# Mutating a nanobody against the succinate dehydrogenase iron-sulfur subunit

Target, succinate dehydrogenase iron-sulfur subunit from Enterobacteriaceae: MGTTRWEKRNIAEAIPIWKEELCTQCNHCVAACPHSAIRAKVVSPEAMEHAPASLHSLDVKSRDMRGQKYVLQVAPEDCTGCNLCVEVCPAKDRQNPEIKAINMMSRP

Starting nanobody, numbered sequentially: EVQLVESGGGLVQAGGSLRLFCAASGFTVRNYTIAWLRQAPGKRREWVALIDDDGYLAYADSVKDRFTISRDNAKNTVSLQMNSLKPEDTAIYFCARLGLFNLDLWGQGTQVTVSS

Computed backbone of the complex, before any changes:
Amino acid sequence: MGTTRWEKRNIAEAIPIWKEELCTQCNHCVAACPHSAIRAKVVSPEAMEHAPASLHSLDVKSRDMRGQKYVLQVAPEDCTGCNLCVEVCPAKDRQNPEIKAINMMSRP
Amino acid sequence: EVQLVESGGGLVQAGGSLRLFCAASGFTVRNYTIAWLRQAPGKRREWVALIDDDGYLAYADSVKDRFTISRDNAKNTVSLQMNSLKPEDTAIYFCARLGLFNLDLWGQGTQVTVSS
């Protein structure tokens, strides 16, 4: 039975992967994403206990949200692979500036 | 009350220049990332430029070297200098403030029309 194979042709082979240890929580990537595939969320530490172990988080830097966790989520089905999020990211590794807090990587 | 108000739009011939202004009230622009976005008829809204609280600047490839974003802290404004305008730059231009999660405050927009 033929199905919706045409929909799979729009899914990017490389998507942005968040390297949280470099992230400054500036949200430039959220602002620039044309498909809203990247979203920042603030969650309680209690809510993080119910999240998958693979979900990475940071302590929120904003004083207004002290004690909360910052999570950057990518919806791979919405991503076209345009690289804008990487372009606008100011957070680079000091020793290898090609590595940023967000990088395009092959889908796991 | 917090708000953003855009101004400076209008009709200009291709190759011309125009300067847009984004005036903020109720908050200090210096403490936030401010972005310009635009929407042409029938198209998705697209990001154009941003300036963050550290002074980091970024531009969409389509406007690089033609547009310049700047901030005037004394007037609490952000501006967009647009040079070498093309008909494809025709759109409603919005300024927006980047909050903790998303763009959380938007102006009403200002129309830019570039005639050939």

Binding verdicts come from evaluating predicted interfaces, so structures and outcomes alike are computed, not measured.

## L50->I and L103->Q

With L50->I and L103->Q in the binder, predicted association deteriorates sharply. In the starting design, which remains the template, L50 of CDR2 lies against target H28 and L103 of CDR3 against target A31. The variant has no reliable pose, and the two effects cannot be separated.

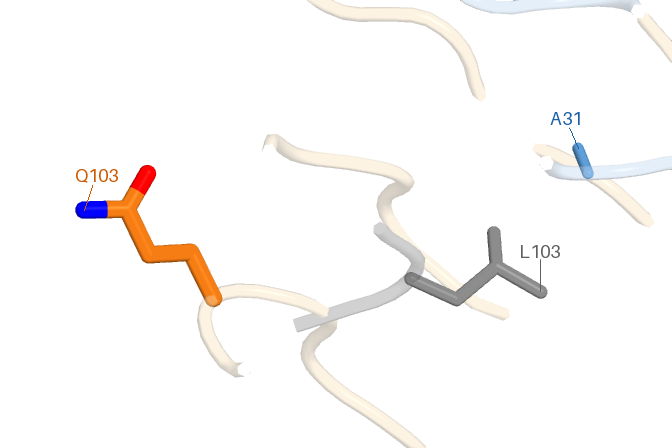
L103->Q beside target A31, overlaid on the earlier pose, with the old side chain gray, the new orange and target residues blue. Only one of the repeated predictions is pictured each time, with dashes for its possible hydrogen bonds; the discussion ignores those that don't recur across predictions.

## A58->L

Checked in silico, A58->L looks like a major downgrade. This small CDR2 alanine rests on target V88. With leucine the binder is no longer confidently placed, suggesting little room for extra bulk.

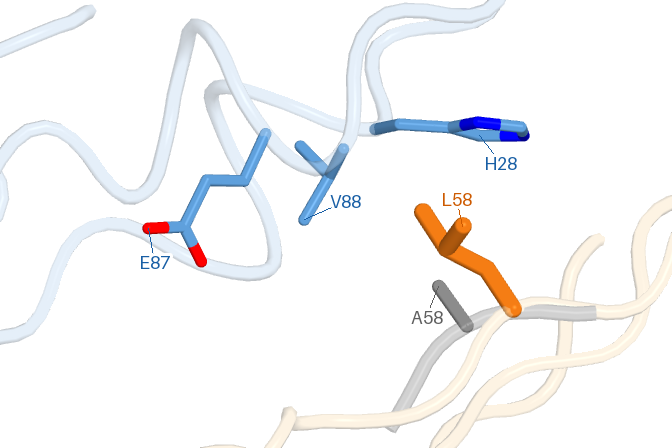
A58->L with target H28, E87 and V88.

## Y56->L and L100->S

Together, Y56->L and L100->S are predicted to weaken binding greatly. Y56 of CDR2 covers target H28, V88 and P90 and hydrogen-bonds to the backbone of target E87. L100 of CDR3 meets target M65, while its backbone bonds to target N27. Both replacements offer less packing surface, which may explain why no convincing complex emerges.

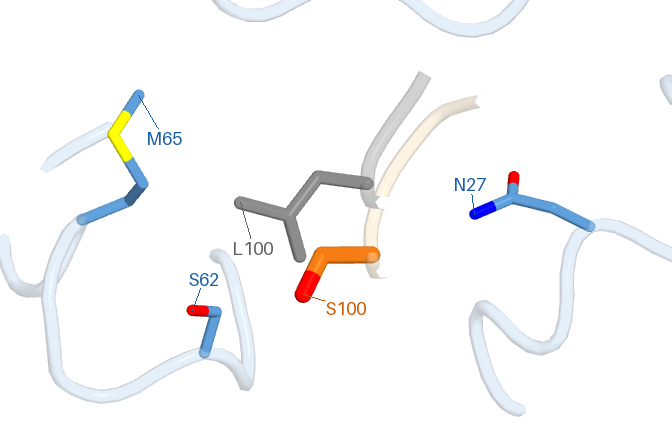
L100->S with target N27, S62 and M65.

## T33->Q and L103->Q

Versus the template, the variant with T33->Q and L103->Q is expected to bind far more weakly. T33 of CDR1 only grazes target H28, and L103 contacts target A31. The new pose is uncertain. Polar glutamine may suit that alanine poorly, but L103->Q is never tested alone.

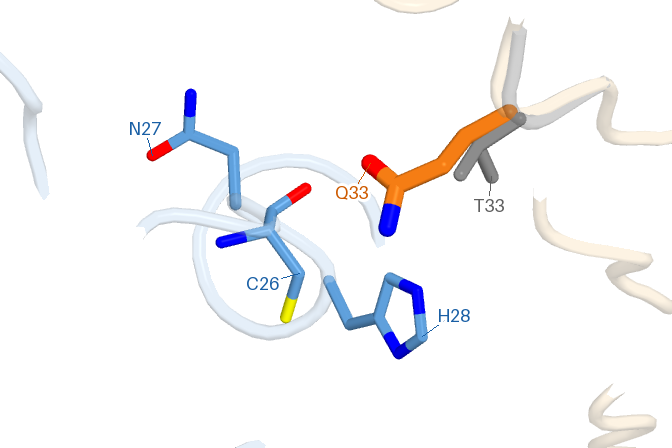
T33->Q overlaid on the earlier pose, with target C26, N27 and H28.

## L100->I and F101->G

With L100->I and F101->G, modelled association deteriorates severely, leaving no dependable pose. F101 of CDR3 lies on target strand residues K41 and V42. Glycine removes that side chain and loosens the loop, a plausible cause, although position 100 changes too.

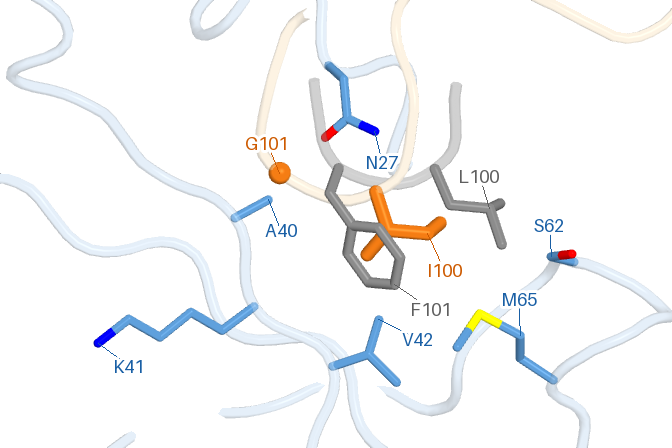
L100->I and F101->G with target N27, K41, V42 and M65.

## N102->Y

In silico, N102->Y looks like a downgrade. N102 of CDR3 just brushes target V30, and the tyrosine variant cannot be placed reliably. So faint a contact does not explain the loss.

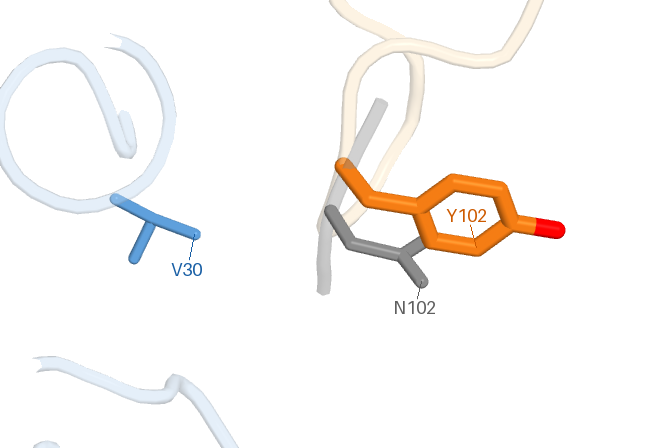
N102->Y with target V30.

## L98->Q

In the computational screen, L98->Q is predicted to weaken binding greatly. L98 of CDR3 nestles against target N27, H28 and A31. Glutamine, similar in size but polar, yields no credible pose, perhaps because burying its amide is costly.

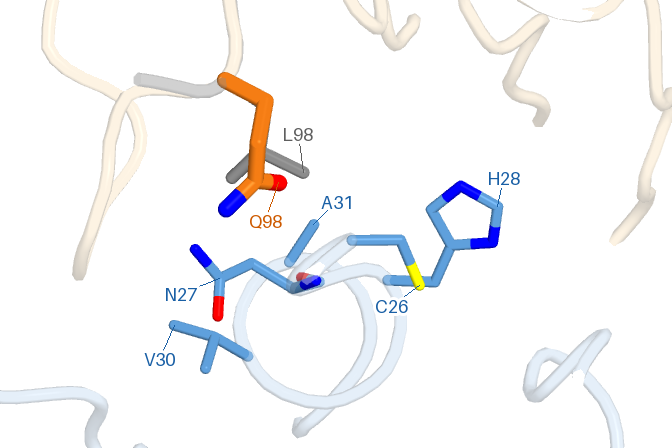
L98->Q overlaid on the earlier pose, with target N27, H28 and A31.

## D52->S and F101->L

Versus the template, the variant with D52->S and F101->L is predicted to be the stronger binder, and it becomes the template. D52 of CDR2 packs against and hydrogen-bonds to target H28. Serine hardly reaches that histidine, and binder T33 takes over both roles. L101 keeps target K41 and V42 and adds A40. Either rearrangement could supply the gain.

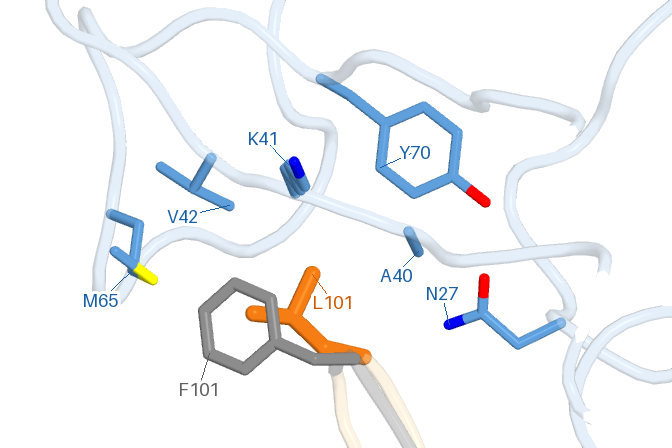
F101->L with target A40, K41 and V42.

## L100->R and L101->Y

With L100->R and L101->Y, predicted association falls steeply and the pose becomes unreliable. The template's leucines contact target M65 and the target's A40 to V42 stretch, respectively. A long charged chain or a hydroxyl-bearing ring may fit these largely nonpolar surfaces poorly.

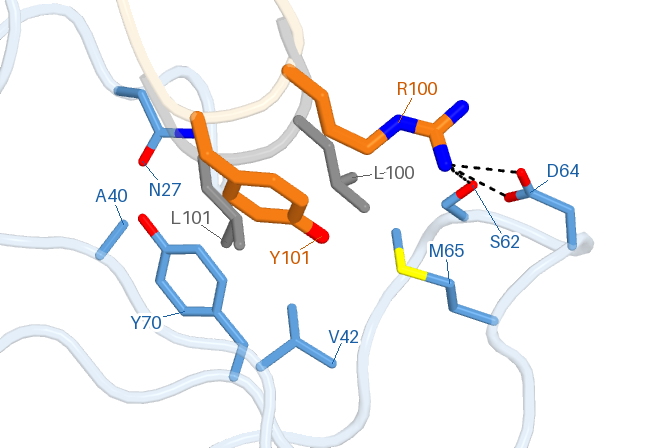
L100->R and L101->Y with target N27, A40, V42 and M65.

## L98->V

Checked in silico, L98->V looks like a wash, so the template keeps leucine. The shorter valine retains target N27 but loses H28 and A31, and binder Y56 also leaves target H28. A new hydrogen bond from the binder's G99 backbone to target N27 may compensate.

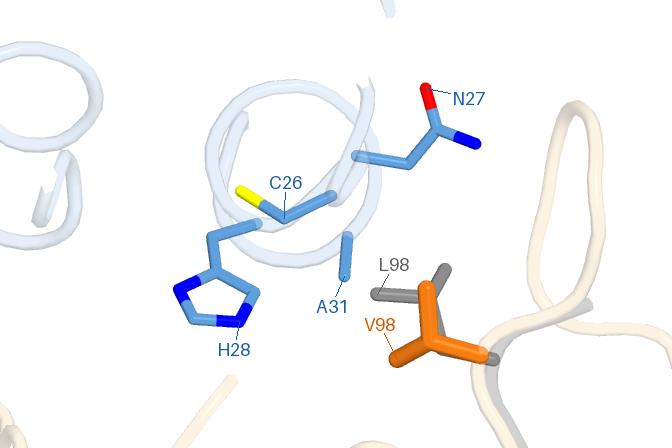
L98->V with target N27, H28 and A31.

## L101->T

L101->T is predicted to strengthen binding and joins the template. Threonine touches target A40, K41 and V42 just as leucine does, while the binder's G99 backbone gains a hydrogen bond to target N27. The smaller side chain may let the loop settle without sacrificing packing.

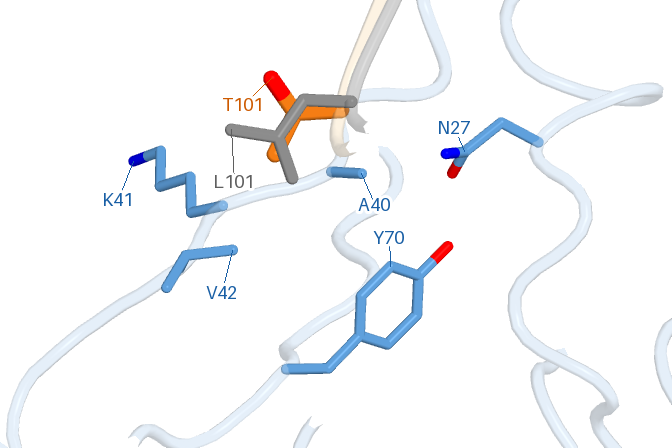
L101->T with target N27, A40, K41 and V42.

## Y56->K

Versus the template, the Y56->K variant is expected to be the weaker binder. Tyrosine spans target H28, V88 and P90, whereas lysine only skims P90. A flexible chain apparently cannot replace the flat ring, even though binder L100 gains contact with target V42.

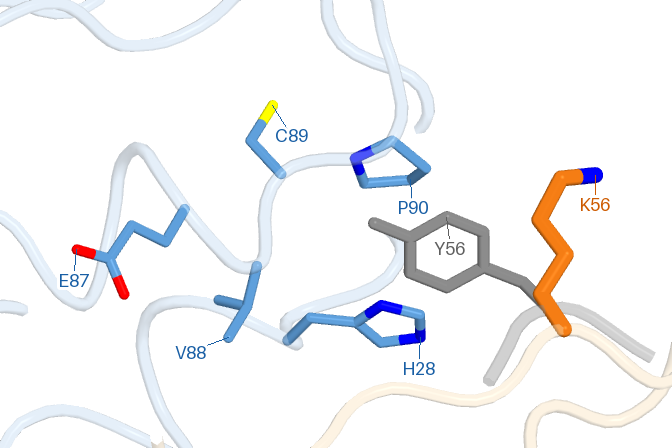
Y56->K with target H28, V88 and P90.

## Y56->N and A58->G

With Y56->N and A58->G, computed association deteriorates sharply. Asparagine reduces the ring's contacts to a slight touch on target P90, and glycine gives up alanine's light contact with target V88. Binder W47 gains target A31 and binder L100 gains target V42, seemingly too little to offset the lost CDR2 packing.

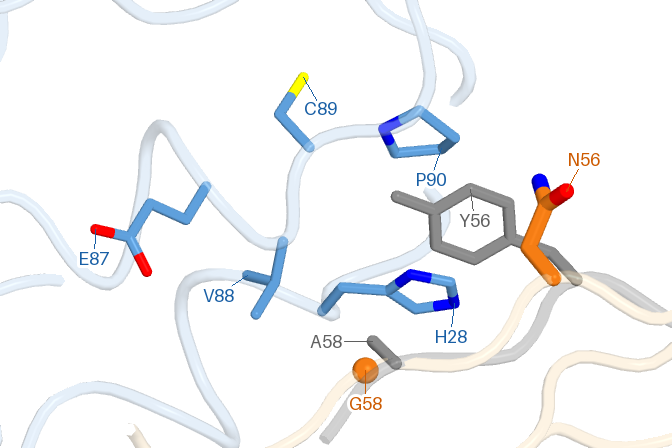
Y56->N and A58->G with target H28, V88 and P90.

## L98->H and T101->D

In silico, pairing L98->H with T101->D looks like a severe downgrade, with no trustworthy pose. Histidine puts a polar ring where leucine meets target N27, H28 and A31. Aspartate might pair with target K41, but could also bury charge beside A40 and V42. Either mutation may be responsible.

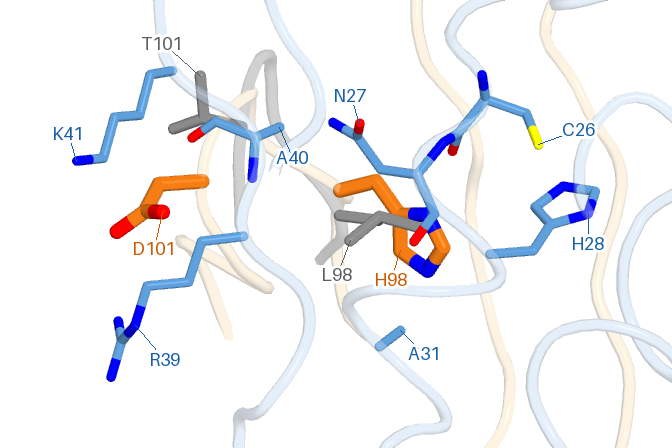
L98->H and T101->D with target N27, H28, A31, A40 and K41.

## Y56->W and G99->Q

In the screen, Y56->W with G99->Q is predicted to weaken binding greatly, and the binder's placement is uncertain. Tryptophan may be too large for the patch formed by target H28, V88 and P90. Alternatively, CDR3 may need glycine's flexibility where its backbone bonds to target N27.

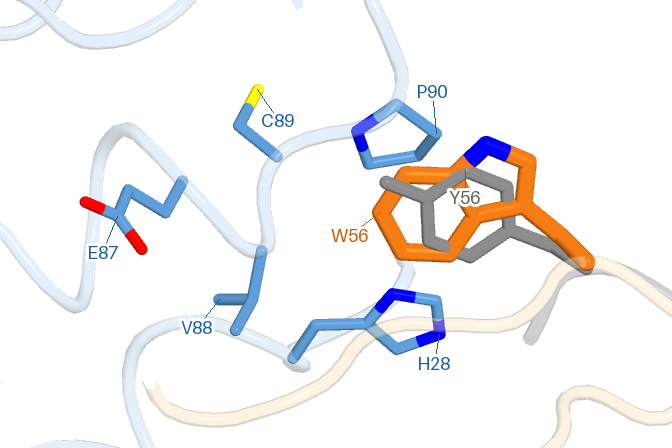
Y56->W with target H28, V88 and P90.

## L50->V

Versus the template, the L50->V variant is predicted to be a far weaker binder, lacking a reliable pose. L50 presses against target H28. Both valine and the earlier isoleucine branch next to the backbone, so leucine's shape may matter beyond its hydrophobicity.

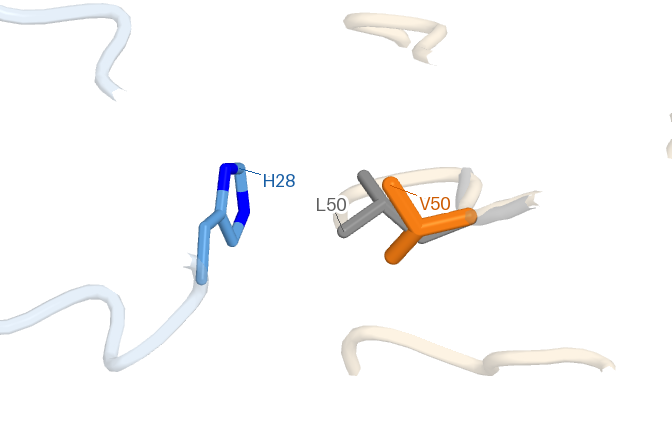
L50->V overlaid on the earlier pose, with target H28.

## L98->P and L100->I

With L98->P and L100->I, modelled association drops steeply and no convincing pose remains. Proline restricts the backbone and may disrupt both L98's packing against target N27, H28 and A31 and the loop's neighboring hydrogen bonds. Its effect is not isolated, however.

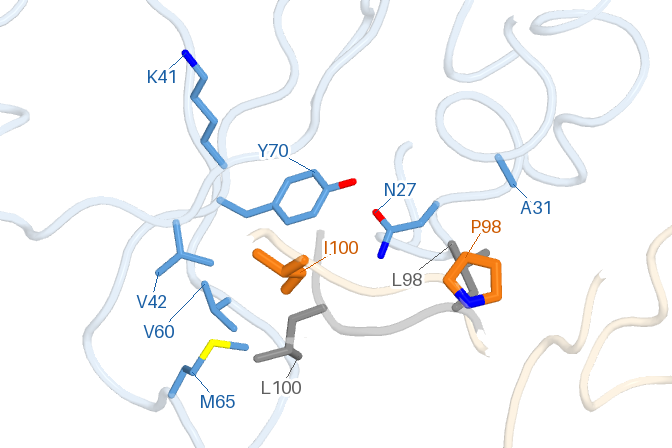
L98->P and L100->I with target N27, A31 and M65.

## L100->I and L103->F

Checked in silico, L100->I with L103->F looks like an upgrade, and both enter the template. I100 keeps the backbone bond to target N27 while shifting from target M65 to S62. F103 keeps nonpolar contact with target A31, and binder N102 now rests on target V30. Neither mutation earns sole credit, but the result suggests that the earlier losses involving L100->I owe more to its partners.

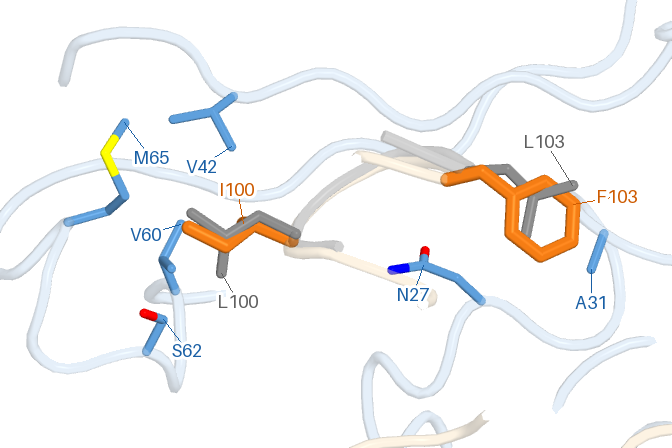
L100->I and L103->F with target N27, A31, S62 and M65.

## T33->W and N102->M

T33->W with N102->M is predicted to weaken binding greatly, so the template stands. The binder adopts a different pose. W33 lies on target H28 and V88 without threonine's hydrogen bond to H28, while M102 leaves target V30 and scarcely reaches A31. Added bulk at either position may displace the binder.

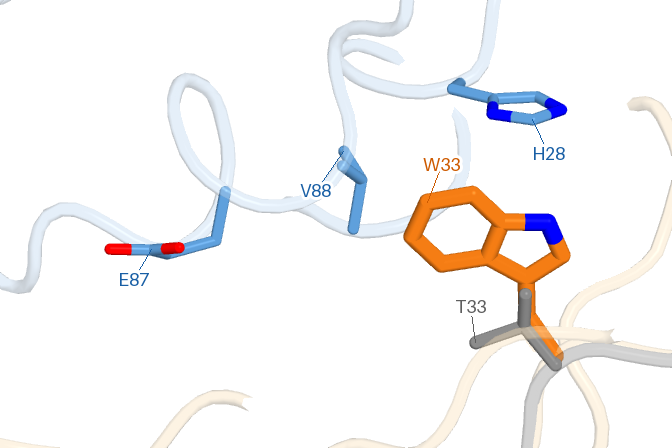
T33->W with target H28, E87 and V88, the old binder overlaid on the new pose.

## The resulting design

The best design carries D52->S, L100->I, F101->T (by way of leucine) and L103->F. It is predicted to bind far better than the start, with moderate confidence in its modelled interface.

Final sequence: EVQLVESGGGLVQAGGSLRLFCAASGFTVRNYTIAWLRQAPGKRREWVALISDDGYLAYADSVKDRFTISRDNAKNTVSLQMNSLKPEDTAIYFCARLGITNFDLWGQGTQVTVSS

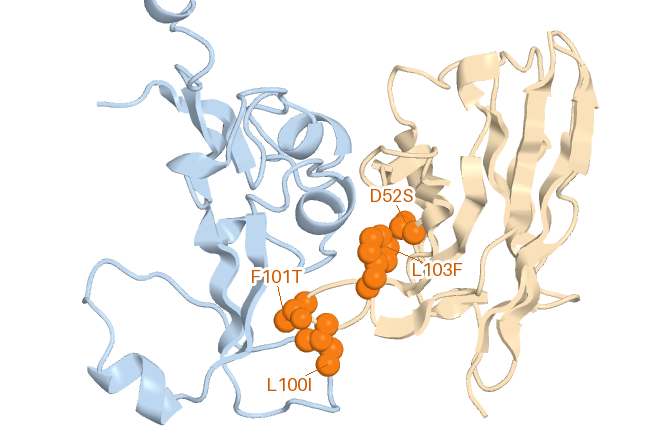
The final complex, with the target pale blue, the binder pale orange and side chains changed from the start as orange spheres.

## What the target wants

Around target H28, V88 and P90, the predictions favor closely fitted binder side chains: leucine at 50, tyrosine at 56 and a small alanine at 58. Binder T33 supplies the hydrogen bond to target H28 when position 52 is serine, and framework W47 covers target A32 and V88.

In CDR3, they favor an aliphatic residue at 98, either leucine or valine, and backbone hydrogen bonds from G99 and I100 to target N27. A compact threonine at 101 suits the target's A40 to V42 strand. N102 rests on target V30, and hydrophobic F103, favored together with I100, covers target A31.

The predictions disfavor valine at 50, lysine at 56, leucine at 58, glutamine at 98 and tyrosine at 102. Charges at 100 or 101, proline at 98, glycine at 101 and larger residues at 33 also look risky, although that evidence comes only from paired mutations.